A methionine on a loop of the target, a bacterial DUF4325 domain-containing protein, sits at the heart of this binding site. Around it lie other nonpolar side chains, a glutamine, a helical serine and a pair of aspartates. The binder is a nanobody, and residues are numbered sequentially along each chain, not by an antibody scheme. All structures and outcomes here are computed predictions, untested by experiment.

Target sequence: MKETIKKSVYQIVGNSLCVEADDGLKVSAIVSEFIKNKQPIDLSFLNVQMLTSAFLNTAIGILYRDFSENDIKEYLSVSDIDATDAVLLKRVVSTAKIFYSDPDRIRNSLKEVLEESK

Starting nanobody: EVQLVESGGGLVKPGGSLRLSCAASGFTFEVLIMAWFRQAPGKEREFVSKIRRDGSTSYADSVKGRFTISRDNAKNSLYLQMNSLRAEDTAVYYCARLVVIDGRERVIWGQGTLVTVSS

Modelled complex:
């Protein structure tokens, strides 16, 4: 089993304000490469000072479009996240699992779906 | 519409103190975080301090022990007490809020107040 590599959300985004969906895409692009390579990754939220559902939907939620829940659980972990942000992340993940498991929601307009608040 | 207005900036000698204030006006939204950021000339805006709805606080390492964030919810105001000021604290200081508008999280920024620490 490969050792887990820690990646800083703050460093990936270049900003302590993790509020924009486009910035979230930077995070999911990196995480997707780690999952594809079967390389465990730990996303650290150290120095993230503001966090929104819009960001988390594209940073983490979108992973459930492309990968199984089992693959995500096996390769992705999260650290250095406070209790309030952890609740928000749990809500985003729960909504994403439901949304991307529904065949009728396989989308022709991904952007429209990712921009809706859950 | 909420407006955030900072005040209390000015010129101060190294080792001195200043107290910044940030008042909110207009319609009040649910506030999740109140924060201070700063931007020195030629540098990116950086985090200084925040206070969450539950009252918990966080500080950048560079200001820990010297700066104190506080709030007065009745006056809808945020404060930053800055002690033991150094030249590297020279910056425009911005207050910010993470708020909920129509079920969506948004960041609202103030216009900034200049703090100059110089002999």
């Amino acid at each position: 089993m490969k050792e887990t590599i820690k990646k800083s959300v703050y460093q990936i985004v270049g900003n302590s304000l993790c509020v924009e969906a486009d910035d979230g895409l930077k995070v999911s692009a990196i995480v997707s490469e780690f999952i594809k390579n079967k390389q465990p990754i730990d996303l650290s939220f150290l120095n993230v000072q503001m966090l929104t559902s819009a960001f988390l939907n594209t940073a983490i939620g979108i992973l459930y479009r492309d990968f199984s829940e089992n693959d995500i659980k096996e390769y992705l972990s999260v650290s250095d996240i406070d209790a309030t942000d952890a609740v928000l992340l749990k809500r985003v993940v729960s909504t994403a699992k439901i949304f991307y498991s529904d065949p009728d929601r396989i989308r022709n307009s991904l952007k429209e779906v990712l921009e809706e608040s859950k | 519409e909420v407006q955030l207005v900072e005040s209390g900036g000015g010129l101060v000698k190294p080792g001195g103190s200043l107290r910044l204030s940030c008042a909110a006006s207009g319609f009040t939204f649910e506030v999740l975080i109140m924060a201070w950021f700063r931007q020195a000339p030629g540098k990116e805006r950086e985090f200084v301090s925040k206070i969450r709805r539950d009252g918990s606080t966080s500080y950048a390492d560079s200001v820990k022990g010297r700066f104190t964030i506080s709030r007065d919810n009745a006056k809808n105001s945020l404060y930053l007490q800055m002690n033991s000021l150094r030249a590297e604290d020279t910056a425009v200081y911005y207050c910010a809020r993470l708020v909920v508008i129509d079920g969506r999280e948004r960041v609202i920024w103030g216009q900034g107040t200049l703090v100059t620490v110089s002999s």

At the start, the nanobody gathers Ile33 of CDR1 and Leu98 and Val107 of CDR3 around that methionine, Met50. Its framework residues Phe37 and Trp109 lie against target Leu17, while Phe47 and Lys50 hold target Gln49. Arg52 forms salt bridges with target Asp82 and Asp85, and Glu105 hydrogen-bonds to target Ser53. Each mutant is made from the best design so far and compared with it.

The first mutant swaps Ala35 to Arg in CDR1 and Arg52 to Gly in CDR2, and predicted binding is greatly reduced. No reliable bound arrangement emerges. Ala35 only grazes target Met50, so arginine may crowd a nonpolar spot, while glycine cannot replace the salt bridges of Arg52. Either swap could be responsible.

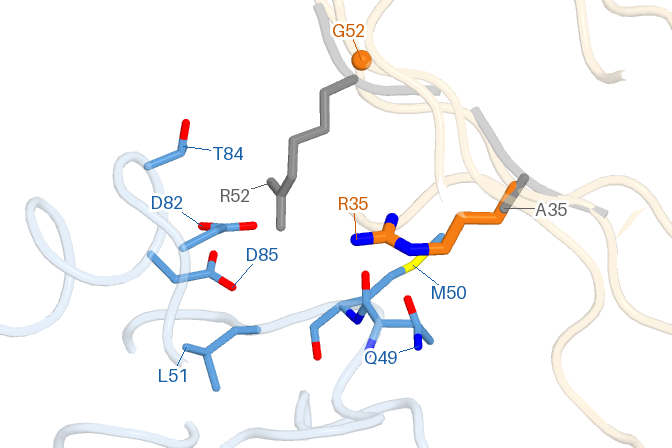
Ala35 to Arg and Arg52 to Gly, overlaid on the earlier pose near target Met50, Asp82 and Asp85, with old side chains gray, new ones orange and target residues blue. These views use one predicted model apiece and draw its polar contacts as dashes; a bond that most other predictions lack is treated as absent in the text.

Swapping Ile33 to Val, Ala96 to Ile and Val107 to Met gives a much lower predicted affinity. All three original residues border target Met50, and Val107 also touches target Val19. The larger side chains at 96 and 107 may overfill this space, though the complex is too uncertain to show it.

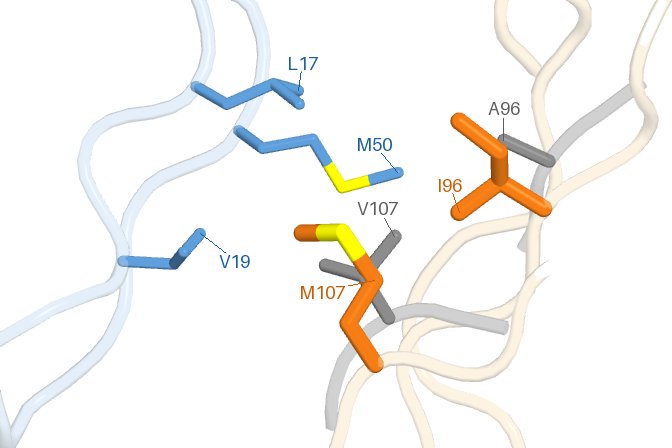
Val107 to Met and Ala96 to Ile beside target Leu17, Val19 and Met50.

With Arg52 to Asn, Gly103 to Gln and Glu105 to Asn, predicted binding is sharply reduced. The nanobody cannot be placed with confidence, so the two CDR3 swaps are hard to judge. Like the first mutant, this one removes the positive charge facing target Asp82 and Asp85, which suggests that the charge matters.

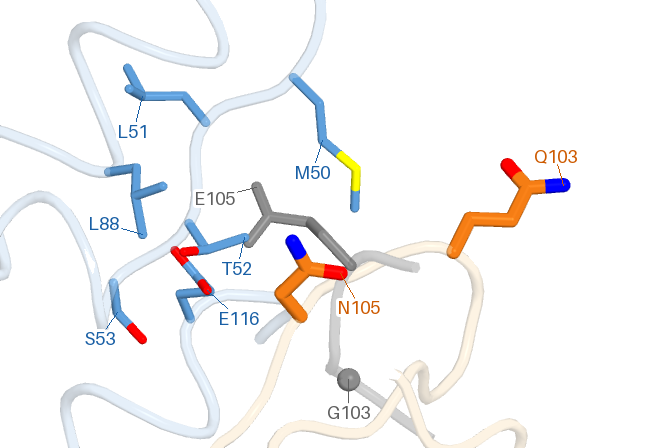
Glu105 to Asn and Gly103 to Gln near target Thr52, Ser53 and Leu88.

The next mutant swaps Arg52 to Lys and Arg104 to Tyr, and predicted binding is improved. Lysine keeps the positive charge and the salt bridge to target Asp82, but lets go of Asp85. Neither residue at 104 makes a lasting contact in this pose, so the contacts do not explain the gain. Both swaps are carried forward.

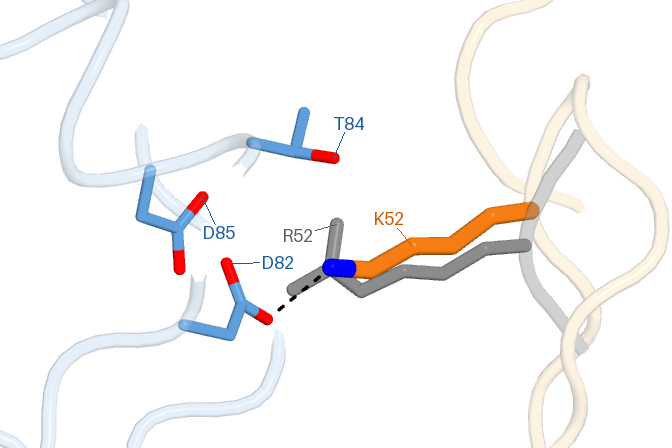
Arg52 to Lys beside target Asp82, Thr84 and Asp85.

Swapping Ile33 to Val, Ile101 to Val and Glu105 to Asn gives a much higher predicted affinity. Glu105 rests on target Thr52 and uses its side chain to bond to Ser53. Asn105 instead bonds through its own backbone, to both the backbone and the side chain of Ser53, and lies against target Leu88. A shorter, neutral residue may let CDR3 settle closer to the helix.

Elsewhere, nanobody Phe37 now reaches target Met50, and framework Arg45 meets target Leu17 and forms a backbone hydrogen bond to Asn15. Val33 only brushes Met50, and position 101 stays out of contact. No swap is tested alone, and all three enter the best design so far. In this design, Tyr104 rests against target Ser53 and the backbone of Gly103 bonds to target Arg91.

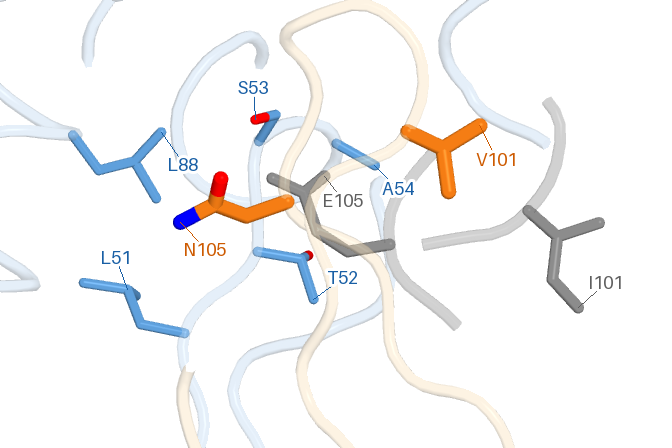
Glu105 to Asn and Ile101 to Val, with target Thr52, Ser53 and Leu88.

When Tyr104 to Arg and Asn105 to Glu restore two starting residues, predicted binding is greatly reduced. Glutamate goes back to holding target Ser53 by its side chain, and Arg104 finds no steady partner. The new contacts of nanobody Phe37 and Arg45 vanish, although Lys52 gains a salt bridge to target Asp85. This stretch of CDR3 seems to influence how the whole nanobody sits.

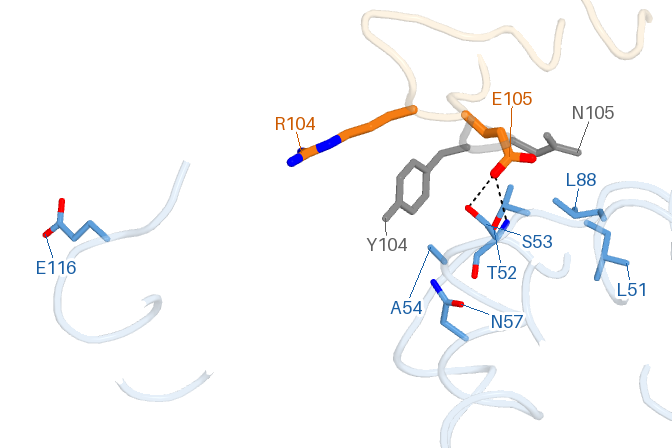
Asn105 to Glu and Tyr104 to Arg near target Thr52, Ser53 and Leu88.

Combining Leu98 to Val, Gly103 to Pro and Tyr104 to Phe leaves predicted affinity far lower. Val98 still touches target Met50, Pro103 keeps the bond to target Arg91, and Phe104 adds contacts with target Val92 and Thr95. Nanobody Asn105, however, loses its backbone-to-backbone bond with Ser53 and picks up target Leu51 and Thr52, while Arg45 comes off target Leu17. The added contacts apparently cannot make up for those lost.

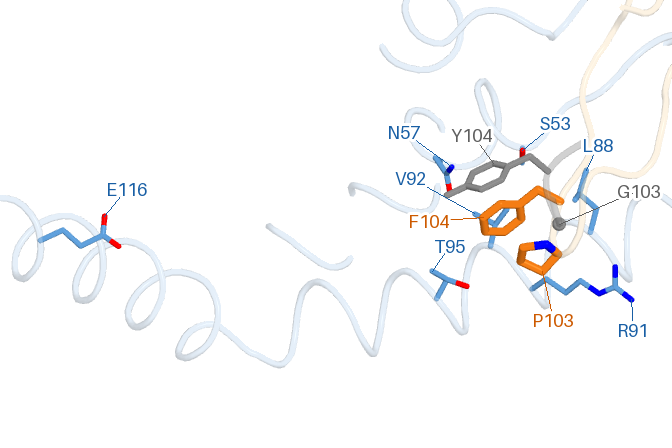
Tyr104 to Phe and Gly103 to Pro near target Ser53, Arg91, Val92 and Thr95.

Pairing Gly103 to Ala with Asn105 to Phe strongly reduces predicted binding. The original residues bond through their backbones to target Arg91 and Ser53, and the mutant has no dependable pose. A phenyl ring may be too large for the place asparagine fills beside target Leu88, though an effect of the alanine cannot be excluded.

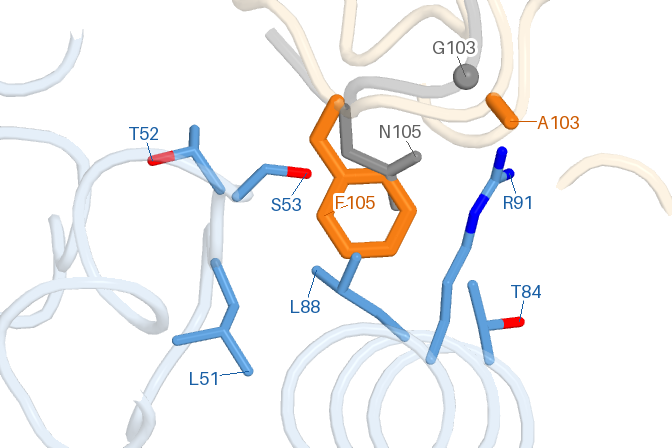
Asn105 to Phe and Gly103 to Ala, overlaid on the earlier pose near target Ser53, Leu88 and Arg91.

With Arg53 to Gln, Thr57 to Ile and Tyr104 to Arg, predicted binding is essentially unchanged. The two CDR2 positions make no lasting contact before or after, and Arg104 lies against target Ser53 as tyrosine does. Since arginine is tolerated here, Glu105 is the likelier cause of the loss when both starting residues return. These swaps are not kept.

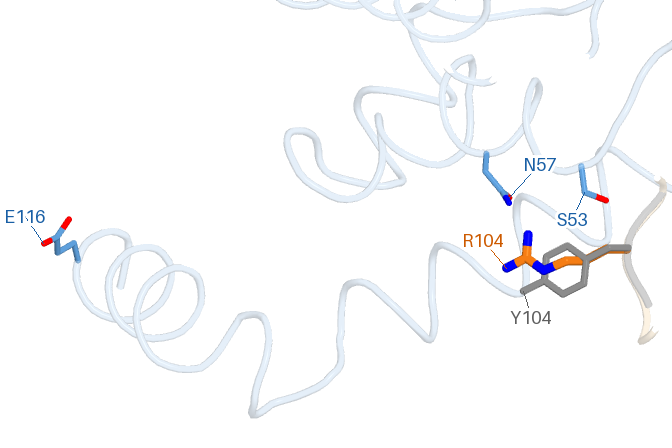
Tyr104 to Arg near target Ser53, Asn57 and Glu116.

A mutant carrying Met34 to Gln, Tyr104 to Lys and Asn105 to Glu has a much lower predicted affinity. Position 34 stays out of contact, and Lys104 does not hold on to target Ser53. Again Glu105 replaces backbone bonds with side-chain ones, Lys52 reaches target Asp85, and Phe37 and Arg45 lose their added contacts. The repeated pattern points to the shared glutamate.

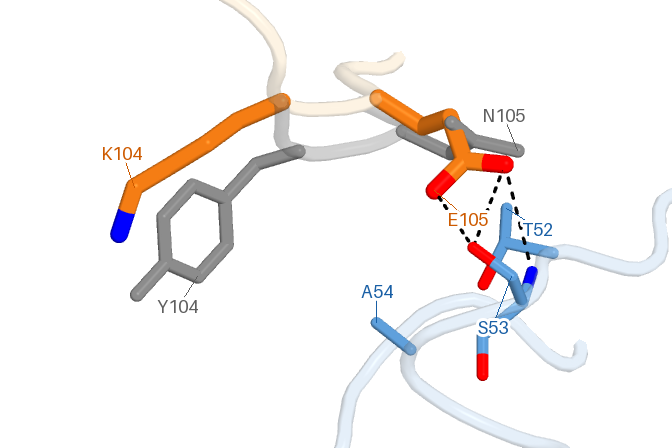
Asn105 to Glu and Tyr104 to Lys near target Thr52, Ser53 and Ala54, with the old binder overlaid on the new pose.

Swapping Arg53 to Gln, Val101 to Arg and Tyr104 to Lys greatly reduces predicted binding. Of the original residues only Tyr104 touches the target, and the mutant's placement is uncertain, so contacts explain little. Gln53 and a positive charge at 104 have been tolerated together, which casts suspicion on Arg101, perhaps through an effect on loop shape.

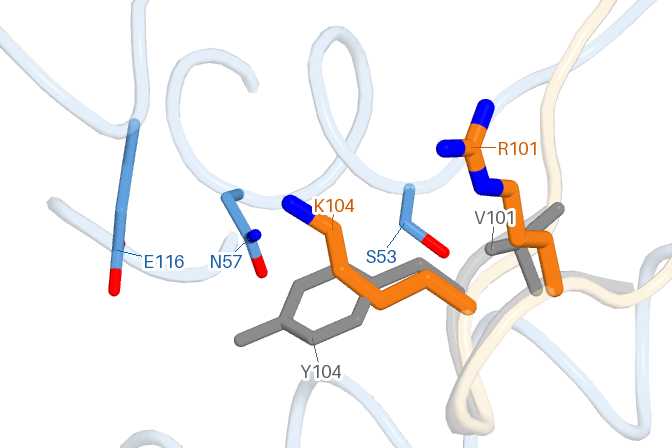
Tyr104 to Lys and Val101 to Arg, overlaid on the earlier pose with target Ser53, Asn57 and Glu116.

After Thr57 to Ile, Gly103 to Asp and Tyr104 to Lys, predicted affinity is about the same. Asp103 keeps the backbone bond to target Arg91 without forming a salt bridge, despite their opposite charges. Lys104 rests on target Ser53, Ile57 remains out of contact, and Val33 sits more firmly on target Met50. Lysine at 104 is evidently acceptable, but the best design so far stays in place.

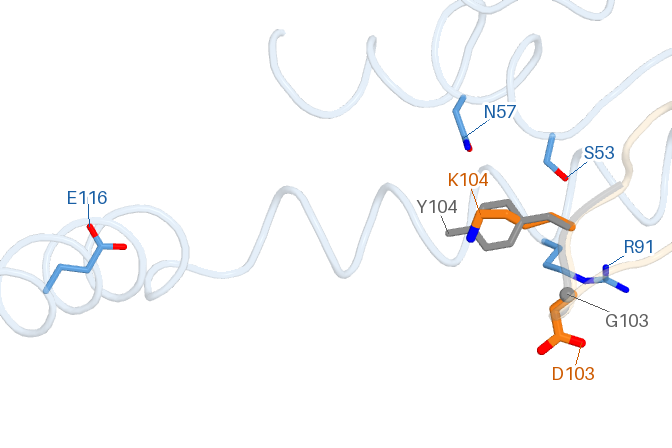
Gly103 to Asp and Tyr104 to Lys near target Ser53, Asn57 and Arg91.

The mutant with Val33 to Leu, Val100 to Arg and Asp102 to Gly shows sharply reduced predicted binding. It yields no trustworthy complex. Leucine branches differently from valine and isoleucine and may fit poorly beside target Met50. Positions 100 and 102 have no steady contacts to lose, but their swaps make CDR3 more positive, which could be unfavorable near target Arg91.

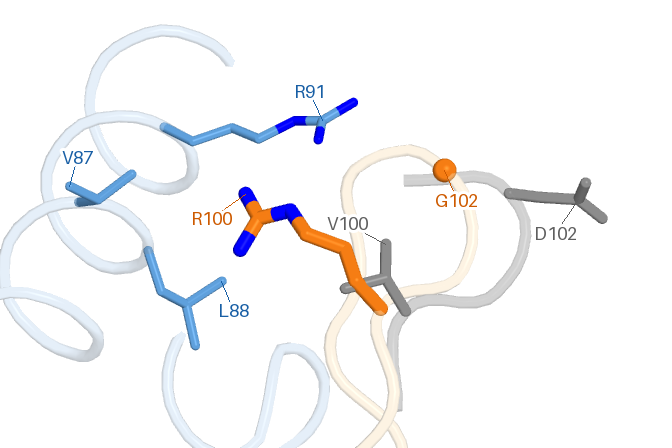
Val100 to Arg and Asp102 to Gly, overlaid on the earlier pose near target Val87, Leu88 and Arg91.

Swapping Lys50 to Trp, Ala96 to Met and Val107 to Leu makes predicted affinity far lower. Nanobody Lys50, in CDR2, hydrogen-bonds to both the backbone and the side chain of target Gln49, a role that a rigid indole is unlikely to fill. The other swaps once more add bulk around target Met50. Without a reliable pose, these explanations cannot be separated.

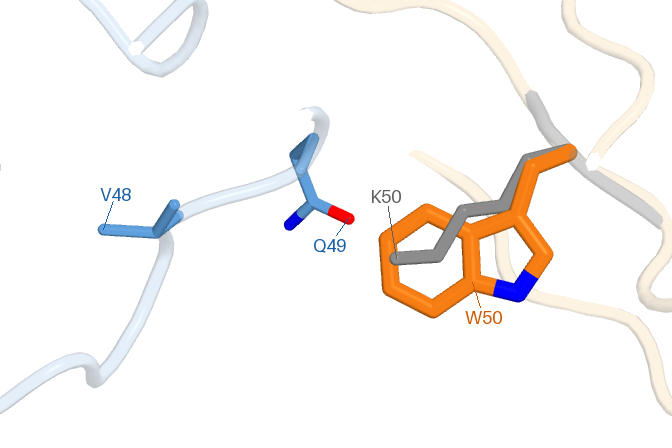
Lys50 to Trp, overlaid on the earlier pose beside target Val48 and Gln49.

With Leu32 to Gln and Tyr104 to Val, predicted binding is greatly reduced. The nanobody finds no well-defined position. Leu32 of CDR1 lies against target Thr84, and a polar glutamine may weaken that contact. Valine may also be too short to meet target Ser53 as tyrosine, phenylalanine, arginine and lysine can.

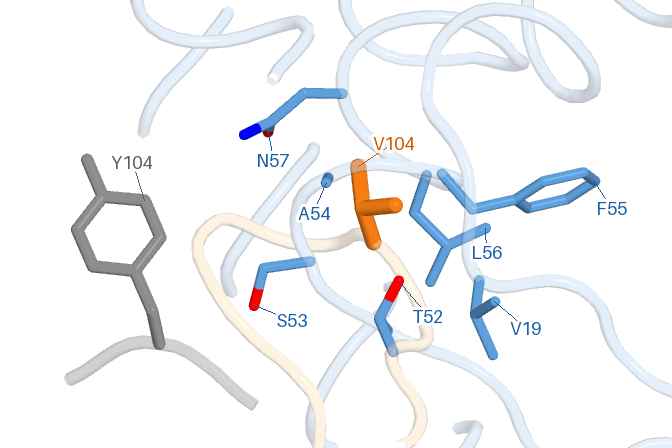
Tyr104 to Val, overlaid on the earlier pose near target Thr52, Ser53 and Asn57.

Lys50 to Leu together with Tyr104 to Leu gives a much lower predicted affinity. The leucine side chain cannot donate the hydrogen bonds that lysine offers target Gln49, a plausible cause of the loss. The complex is too uncertain to show whether Leu104 still meets target Ser53.

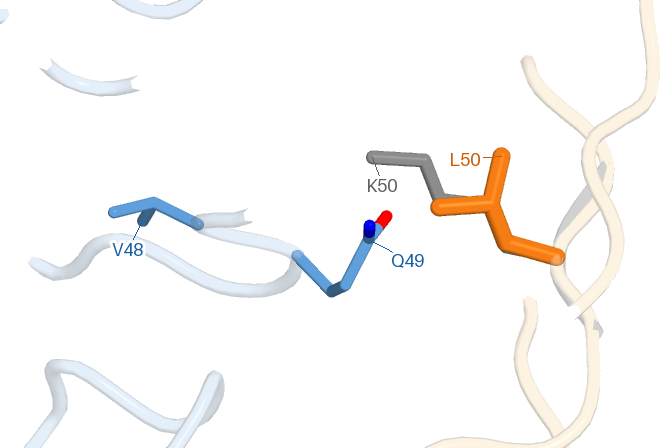
Lys50 to Leu, overlaid on the earlier pose beside target Val48 and Gln49.

When Lys50 to Leu is paired with Gly103 to Glu, predicted binding is again strongly reduced, and no dependable pose appears. Position 103 bonds to target Arg91 through its backbone and has already accepted an acidic residue. The loss of lysine's bonds to target Gln49 is therefore the likelier cause.

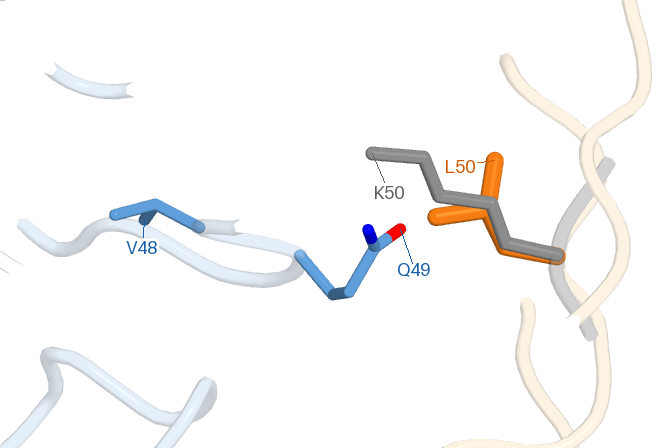
Lys50 to Leu beside target Val48 and Gln49.

The best design overall is the fifth mutant, which differs from the start by Ile33 to Val, Arg52 to Lys, Ile101 to Val, Arg104 to Tyr and Glu105 to Asn. Its predicted affinity is much higher than that of the starting nanobody, and its interface is modelled with confidence.

Final nanobody: EVQLVESGGGLVKPGGSLRLSCAASGFTFEVLVMAWFRQAPGKEREFVSKIKRDGSTSYADSVKGRFTISRDNAKNSLYLQMNSLRAEDTAVYYCARLVVVDGYNRVIWGQGTLVTVSS

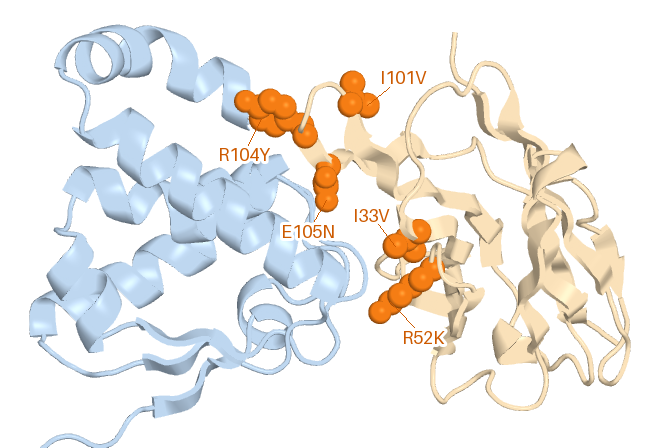
The final complex, with the target pale blue, the nanobody pale orange and the side chains that differ from the start as orange spheres.

Against this target, the predictions favor a binder that covers target Met50 and Leu17 with nonpolar side chains: Leu98 and Val107 from CDR3, and Phe37 and Trp109 from the framework, helped by Arg45. They favor lysine at binder position 50 to hydrogen-bond with target Gln49, Phe47 alongside it, and a positive residue at 52 facing target Asp82. At 105 they prefer the small, neutral asparagine, whose backbone pairs with that of target Ser53. Binder Leu32 against Thr84 and the backbone of residue 103 against Arg91 complete the interface.

There is some freedom at binder position 104, where tyrosine, arginine and lysine can each serve, and at 103, which accepts glycine or aspartate. The predictions disfavor glutamate or phenylalanine at 105, nonpolar replacements for Lys50, loss of the charge at 52, and added bulk at 96 and 107. Because every mutant combines swaps, each of these preferences is an inference from several changes made at once.